Designing a minibinder against a DUF4097 protein

The target is a DUF4097 domain-containing protein from Lactobacillaceae, or possibly one domain of it.

Target sequence: MKKVRDLNNYGETHMQGLSIANLEALGSEGSLKLDNMNIDTTNIEMRDGDDISLENTNLLSGLVTVEDSDLSVRNGALCNVEIQQDNGDIRMHNVALDSGKVDVSDGDVNIAESTVTNGYSLTTSDGDNLLTNVKAGGFDVTSSDGDNHVFGKTNEGSRIHSGTAQNVVVVKNSGGDNTVR

The site lies mainly along the target's N-terminal strands and their adjoining loops. The binder is a 92-residue minibinder.

Starting sequence: MSNKKIKEIIETIELPINKGKIIFTPNKDKLKEGYYELPYLEFEDDDGNISSLTIEADVDEDGYTLNATINRYDEPDLELYITEDSIKLVKL

A model of the two together, with the target as the first chain:
Amino acid sequence: MKKVRDLNNYGETHMQGLSIANLEALGSEGSLKLDNMNIDTTNIEMRDGDDISLENTNLLSGLVTVEDSDLSVRNGALCNVEIQQDNGDIRMHNVALDSGKVDVSDGDVNIAESTVTNGYSLTTSDGDNLLTNVKAGGFDVTSSDGDNHVFGKTNEGSRIHSGTAQNVVVVKNSGGDNTVR
Amino acid sequence: MSNKKIKEIIETIELPINKGKIIFTPNKDKLKEGYYELPYLEFEDDDGNISSLTIEADVDEDGYTLNATINRYDEPDLELYITEDSIKLVKL
């Protein structure tokens, strides 16, 4: 399938078992569920209480913009994907992450049981970041006003680097806590 | 078949595509009295042929009606009227 365009209002769009070259999904007051998908280029923009769920799904590149709702990713891969979240939580479990970034204005980020290749960037203004059993080369963690807890090292309003300088997960937080364990 | 079973059948609209599935389920809790434009779905196959689904809802105190128009690149358009009590298929 070359292209799918979804303009979703007041409902859930559930896509299952498709290979798509280009997905454009725009929505308001609805939700999007992608299950067992392979997508080359993704543009998702969901607002006003919409939830996004990616399960067993591989994104090769894209932009995911979420406002006033939550993003959940489970058992998949994100490659060259930028995630922009305003007022909502992000959860990832068993995800392969490659060359991506996450920017969150107001919300928590929880990444667990996941693998990073070629680095990853996570920036949060007001919320907590929790990374549990994340396989990477290293972690470079900074909080301006919160606590850092990184593999048993702790500080406040400062920076902790753990591991190597290759394949680094960079975590920056303005107002919240960062935990890597 | 009871009205409850008919209602459950018409609350989810599934598109027949050759591989995989795309399913739309209206959020009934957000459909108060009024007229609503729900999803517009557009699909382009590898040959550049386009198919689409448009869904509209009209809600009043007695219930709701979903009107789905399915355009398929190689078949006549179909219009499907779904209420709590009936399903009506109209060939355009």

At the start, the binder's second strand makes backbone hydrogen bonds with target E12, H14 and Q16, and its third strand with target K2, K3, R5 and L7. All structures and outcomes here come from computed predictions, with nothing measured. Each candidate is made from the best binder so far, called the working design, and compared with it.

1. What does K19R+F24M+E44R do, when binder K19 grazes target G17 and L18, F24 rests against target G11 and E12, and E44 pairs with the backbone of target K2 and K3 while forming a salt bridge to that lysine? It is predicted to impair binding and is dropped. The complex cannot be modelled reliably, so the new contacts are unknown. An arginine facing target lysines may be repelled, but the other edits could also be responsible.

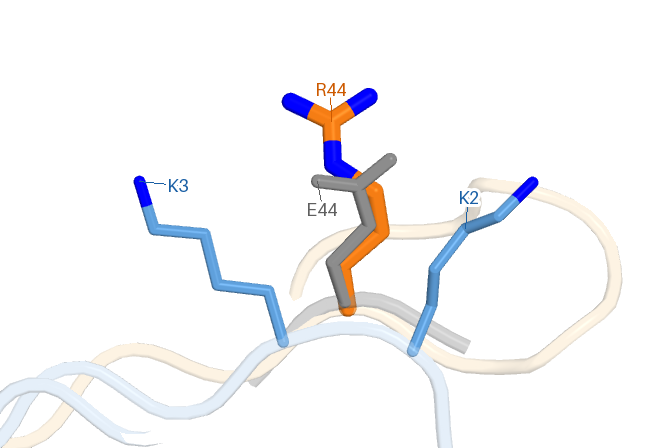
E44R is shown by target K2 and K3, with the old side chain gray, the new one orange and target residues blue. Dashes in these pictures mark polar contacts in a single prediction; some don't hold up in repeat predictions, and the text doesn't count them.

2. How does K19Q+K21R+E42N fare, with binder K19 brushing target G17 and L18, and binder K21 and E42 bonded through their backbones to target Q16 and R5, respectively? It is predicted to be neutral and is not kept. Those contacts persist, and binder R21 also leans on target Q16, while binder F43 loses its packing against target M1. Backbone pairing probably tolerates these polar replacements because it does not directly use the side chains.

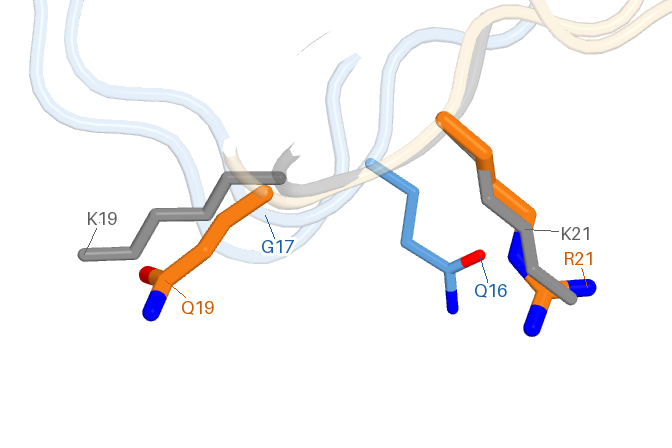
K21R and K19Q are shown with target Q16 and G17.

3. Binder L38 lies against target Y10, so what follows from L38V? Predicted binding is about the same, and leucine stays. Valine keeps that contact and adds a backbone hydrogen bond with target N9, while binder K30 and K32 gain salt bridges to target D50 and E29. Such charge pairs may offer little over contact with water.

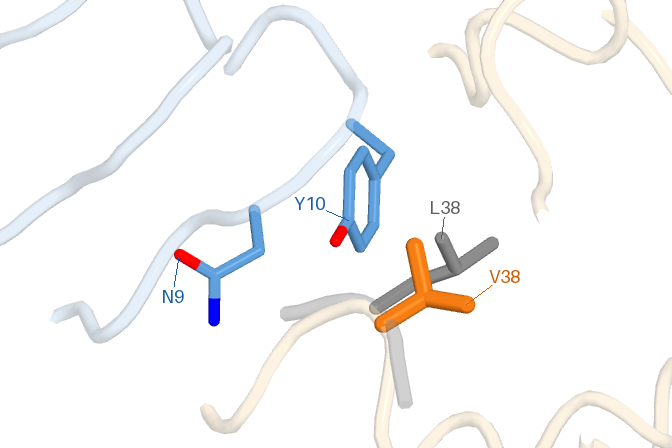
L38V is shown with target N9 and Y10.

4. What about E11L, in the binder's first strand, where the glutamate has no lasting target contact? It is predicted to improve binding and enters the working design. Leucine has no lasting contact either, so the interface offers no explanation. It may suit the binder's own strand better.

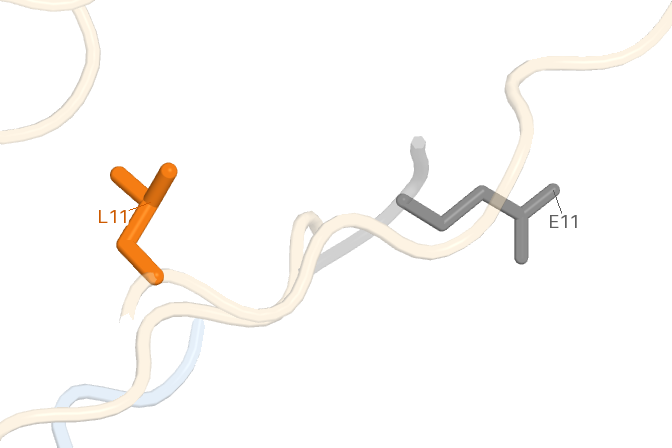
E11L is shown with the old binder overlaid on the new pose and no target residue nearby.

5. What comes of P39Q+S86D, when binder P39 in the third strand only skims target D6, L7 and N8, and binder S86 sits in a loop off the interface? The pair is computed to be favorable and is carried forward. Binder Q39 hydrogen bonds to target D6 and T13, and the backbones of binder E37 and L38 bond to target N9, although binder F43 slips off target V4. Proline lacks a backbone NH and fits strands poorly, so replacing it plausibly helps the pairing. Binder D86 makes no steady contact, but its share cannot be separated.

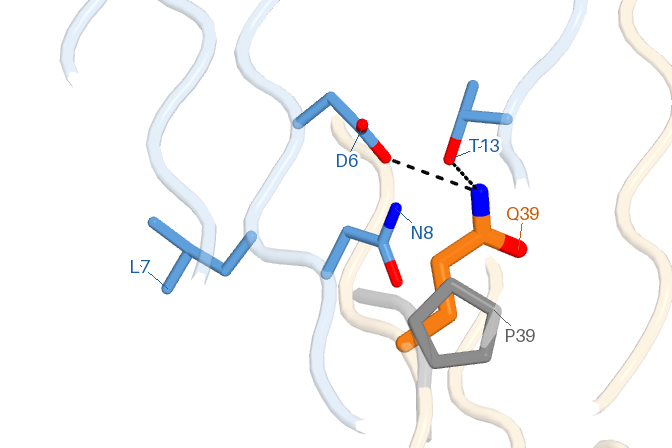
P39Q is shown with target D6, L7, N8 and T13.

6. Does E75D matter, shortening an acidic loop residue that does not engage the target? This candidate is expected to be a stronger binder and becomes the working design. The aspartate also stays off the target, but binder I13 now meets target L18 and binder F43 returns to target V4. The benefit may be indirect, through a shift in how the binder sits.

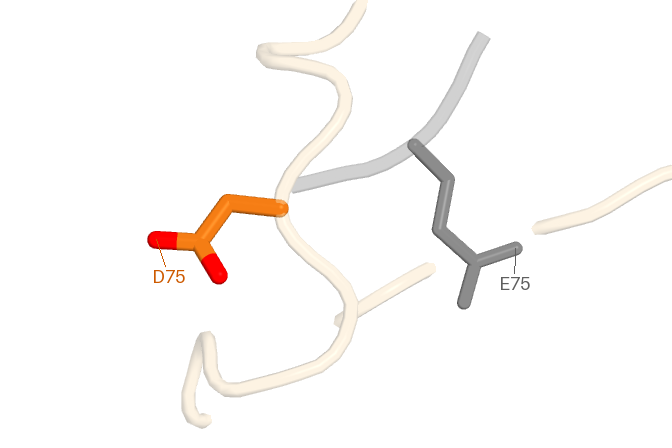
E75D is shown with the old binder superimposed on the new pose and no target residue in range.

7. How does K21R+F43N+L80F compare, given that binder K21 pairs with the backbone of target Q16, F43 covers target M1 and V4, and L80 grazes target M1? It is predicted to be deleterious and is set aside. Binder R21 keeps the pairing, but N43 holds only target M1, F80 has no steady contact, and binder N18 loses its hold on target S19. Since K21R also appeared in a neutral candidate, suspicion falls more on the other edits, especially the exchange of a hydrophobic ring for a small amide.

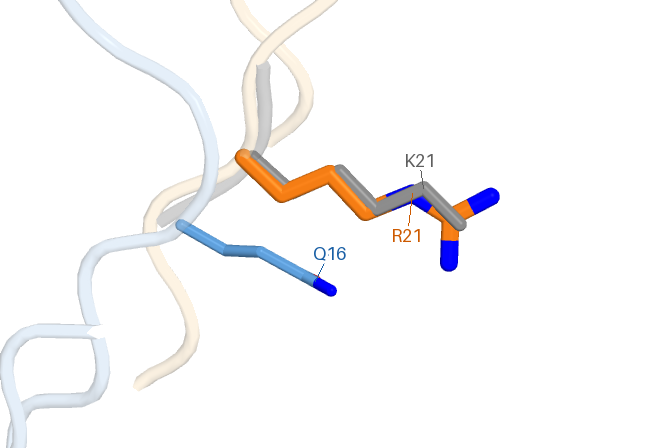
K21R is shown beside target Q16.

8. What happens when K21E+E33K+E37K reverses three charges, where binder K21 pairs with target Q16, E33 lies in a loop off the interface, and E37 brushes target N9? The set is predicted to improve binding and is adopted. Binder E21 keeps its backbone pairing and adds a hydrogen bond to target Q16, while binder D46 gains one to the backbone of target K2. The new lysines add no contacts. A carboxylate can accept a hydrogen bond from glutamine, which may explain the gain, though no edit is tested alone.

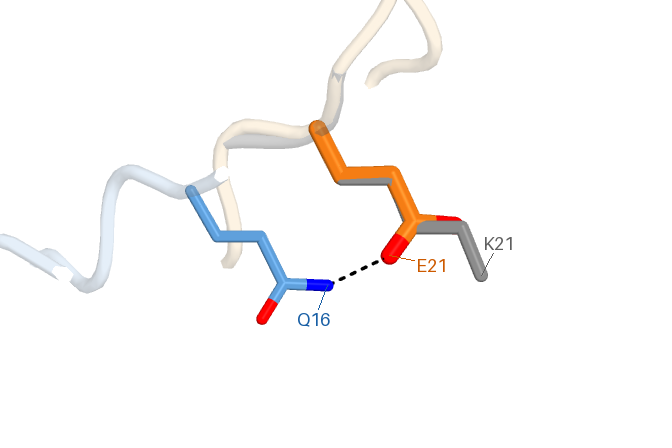
K21E is shown beside target Q16.

9. What is the effect of N71K, at a fifth-strand position with no regular target contact? It is computed to be unfavorable, so asparagine stays. Lysine gains no contact, while binder N18 stops packing against target L18 and S19 and binder Q39 loses its hydrogen bond to target T13. The longer, charged side chain may disturb the binder's sheet.

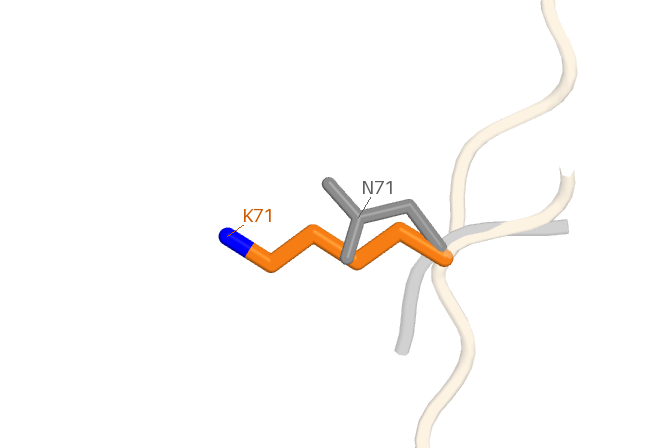
N71K is shown with no target residue close enough to draw.

10. Neither binder R72 nor D85 holds the target from its loop, so how does R72I+D85E turn out? It is expected to be a much weaker binder and is discarded. Both new residues remain off the interface. Binder L80 settles against target M1, but binder N18 loses its packing with target L18 and S19 and its hydrogen bond to the latter's backbone. Altered loop shape is a possible cause, attributable to either edit or both.

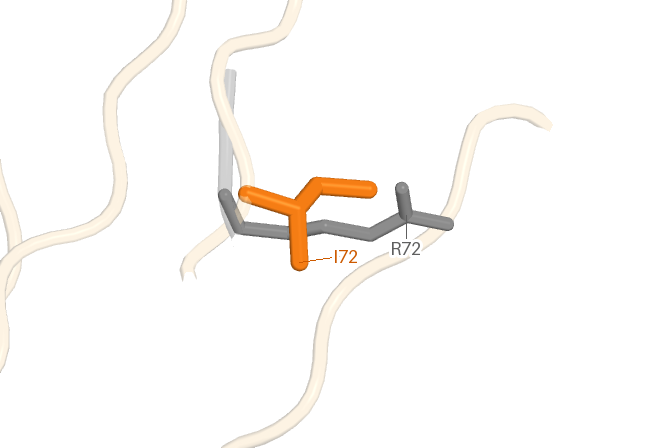
R72I is shown with no target residue nearby.

11. What does F24R+F43L bring, replacing the rings that lie against target G11 and E12 and against target M1 and V4? It is predicted to impair binding severely, and both phenylalanines stay. Binder R24 only skims target E12 and T13, and binder L43 retains just target V4. Binder I13 and N18 lose contacts around target L18 and S19, although binder D46 bonds to the backbone of target M1. A flat ring probably fits over the target's glycine better than a flexible, charged chain does, but the smaller leucine may also cost something.

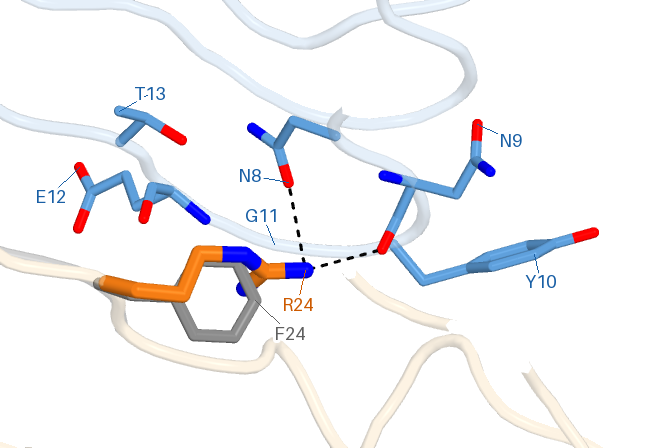
F24R is shown with the target stretch from N8 to T13.

12. And D74N, which removes a charge from a loop residue with no steady target contact? It is predicted to be neutral, leaving the working design unchanged. Asparagine makes no new contact, and its similar size probably lets it stand in for aspartate.

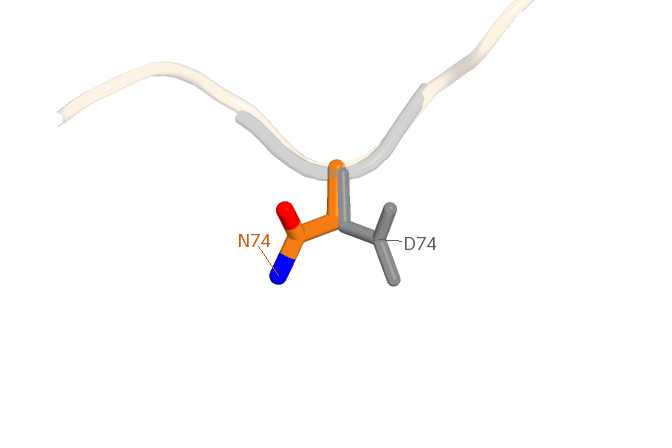
D74N is shown with no target residue in range.

13. What results from Y35P, at a third-strand tyrosine that does not itself engage the target? It is computed to be highly unfavorable and is rejected. Proline stays off the target, and binder F24 picks up target N8, but binder N18 lets go of target L18 and S19. Proline may distort a strand that carries much of the interface, or the fold may need the tyrosine ring.

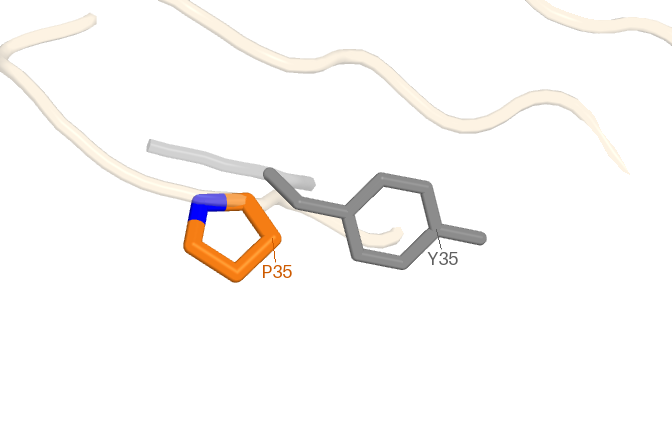
Y35P is shown with no target residue close by.

14. How does G20M+E21K do, where binder G20 lightly touches target Q16, G17 and L18, and binder E21 hydrogen bonds to target Q16? It is predicted to be strongly deleterious and is not kept. Methionine presses on target G17, while lysine lies against target Q16, keeping the backbone pairing but losing the extra hydrogen bond. Binder I13 and N18 come away from target L18 and S19, respectively. Earlier working designs carried this lysine, so crowding by methionine may contribute, though the edits are not separated.

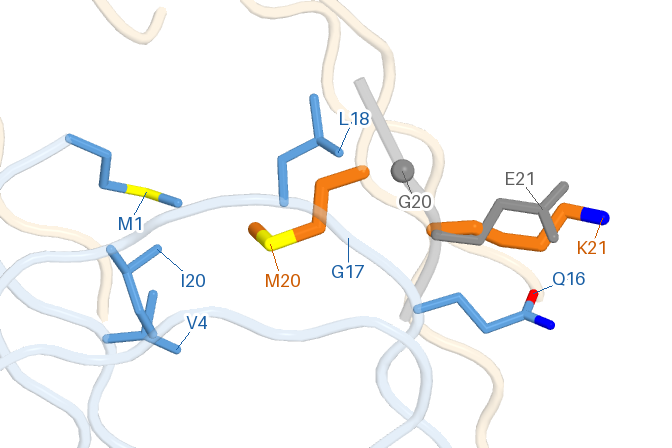
E21K and G20M are shown with target M1, V4, Q16, G17, L18 and I20.

15. What of K4E+E14D+Y81Q, which alters two loop positions and one in the first strand, none in lasting contact with the target? This candidate is expected to be a weaker binder and is dropped. The new residues make no steady contacts, and binder D46 loses its hydrogen bond to the backbone of target K2. The contacts do not reveal which edit is responsible.

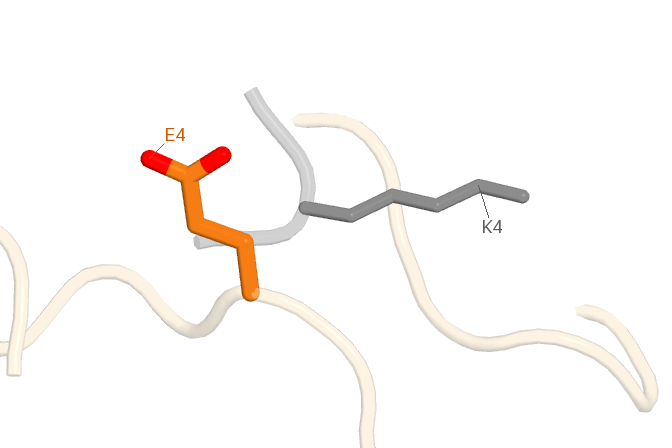
K4E is shown with the old binder laid over the new pose and no target residue nearby.

The best design overall is candidate 8, which carries E11L+K21E+E33K+E37K+P39Q+E75D+S86D. It is predicted to bind far better than the starting design, and its interface is modelled with confidence.

Final sequence: MSNKKIKEIILTIELPINKGEIIFTPNKDKLKKGYYKLQYLEFEDDDGNISSLTIEADVDEDGYTLNATINRYDDPDLELYITEDDIKLVKL

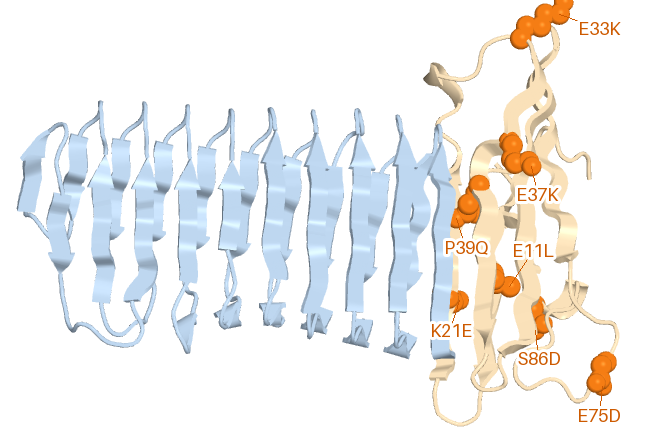
The final complex is shown with the target pale blue, the binder pale orange and side chains that differ from the start as orange spheres.

For this target, the predictions favor a binder that pairs backbone to backbone with the N-terminal strands, through binder positions 21, 23, 25 and 27 and positions 38, 40, 42 and 44. Hydrophobic side chains support that pairing: binder I13 and I22 meet target L18, and binder L31, Y36 and L38 gather around target Y10, with valine tolerated at 38. Phenylalanine appears preferable at binder 24, over target G11 and E12, and at 43, against target M1 and V4, although neither is edited alone.

The favored polar groups are binder Q39 reaching target D6 and T13, binder E21 at target Q16, binder N18 at target S19, and acidic binder E42 and E44 facing target R5 and K2. The predictions argue against proline in the third strand and, less certainly, against bulk at binder 20 or positive charge at 24 and 44. They also favor keeping binder Y35 and N71 and treating R72 and D85 with care, since edits away from the interface can shift predicted binding in either direction.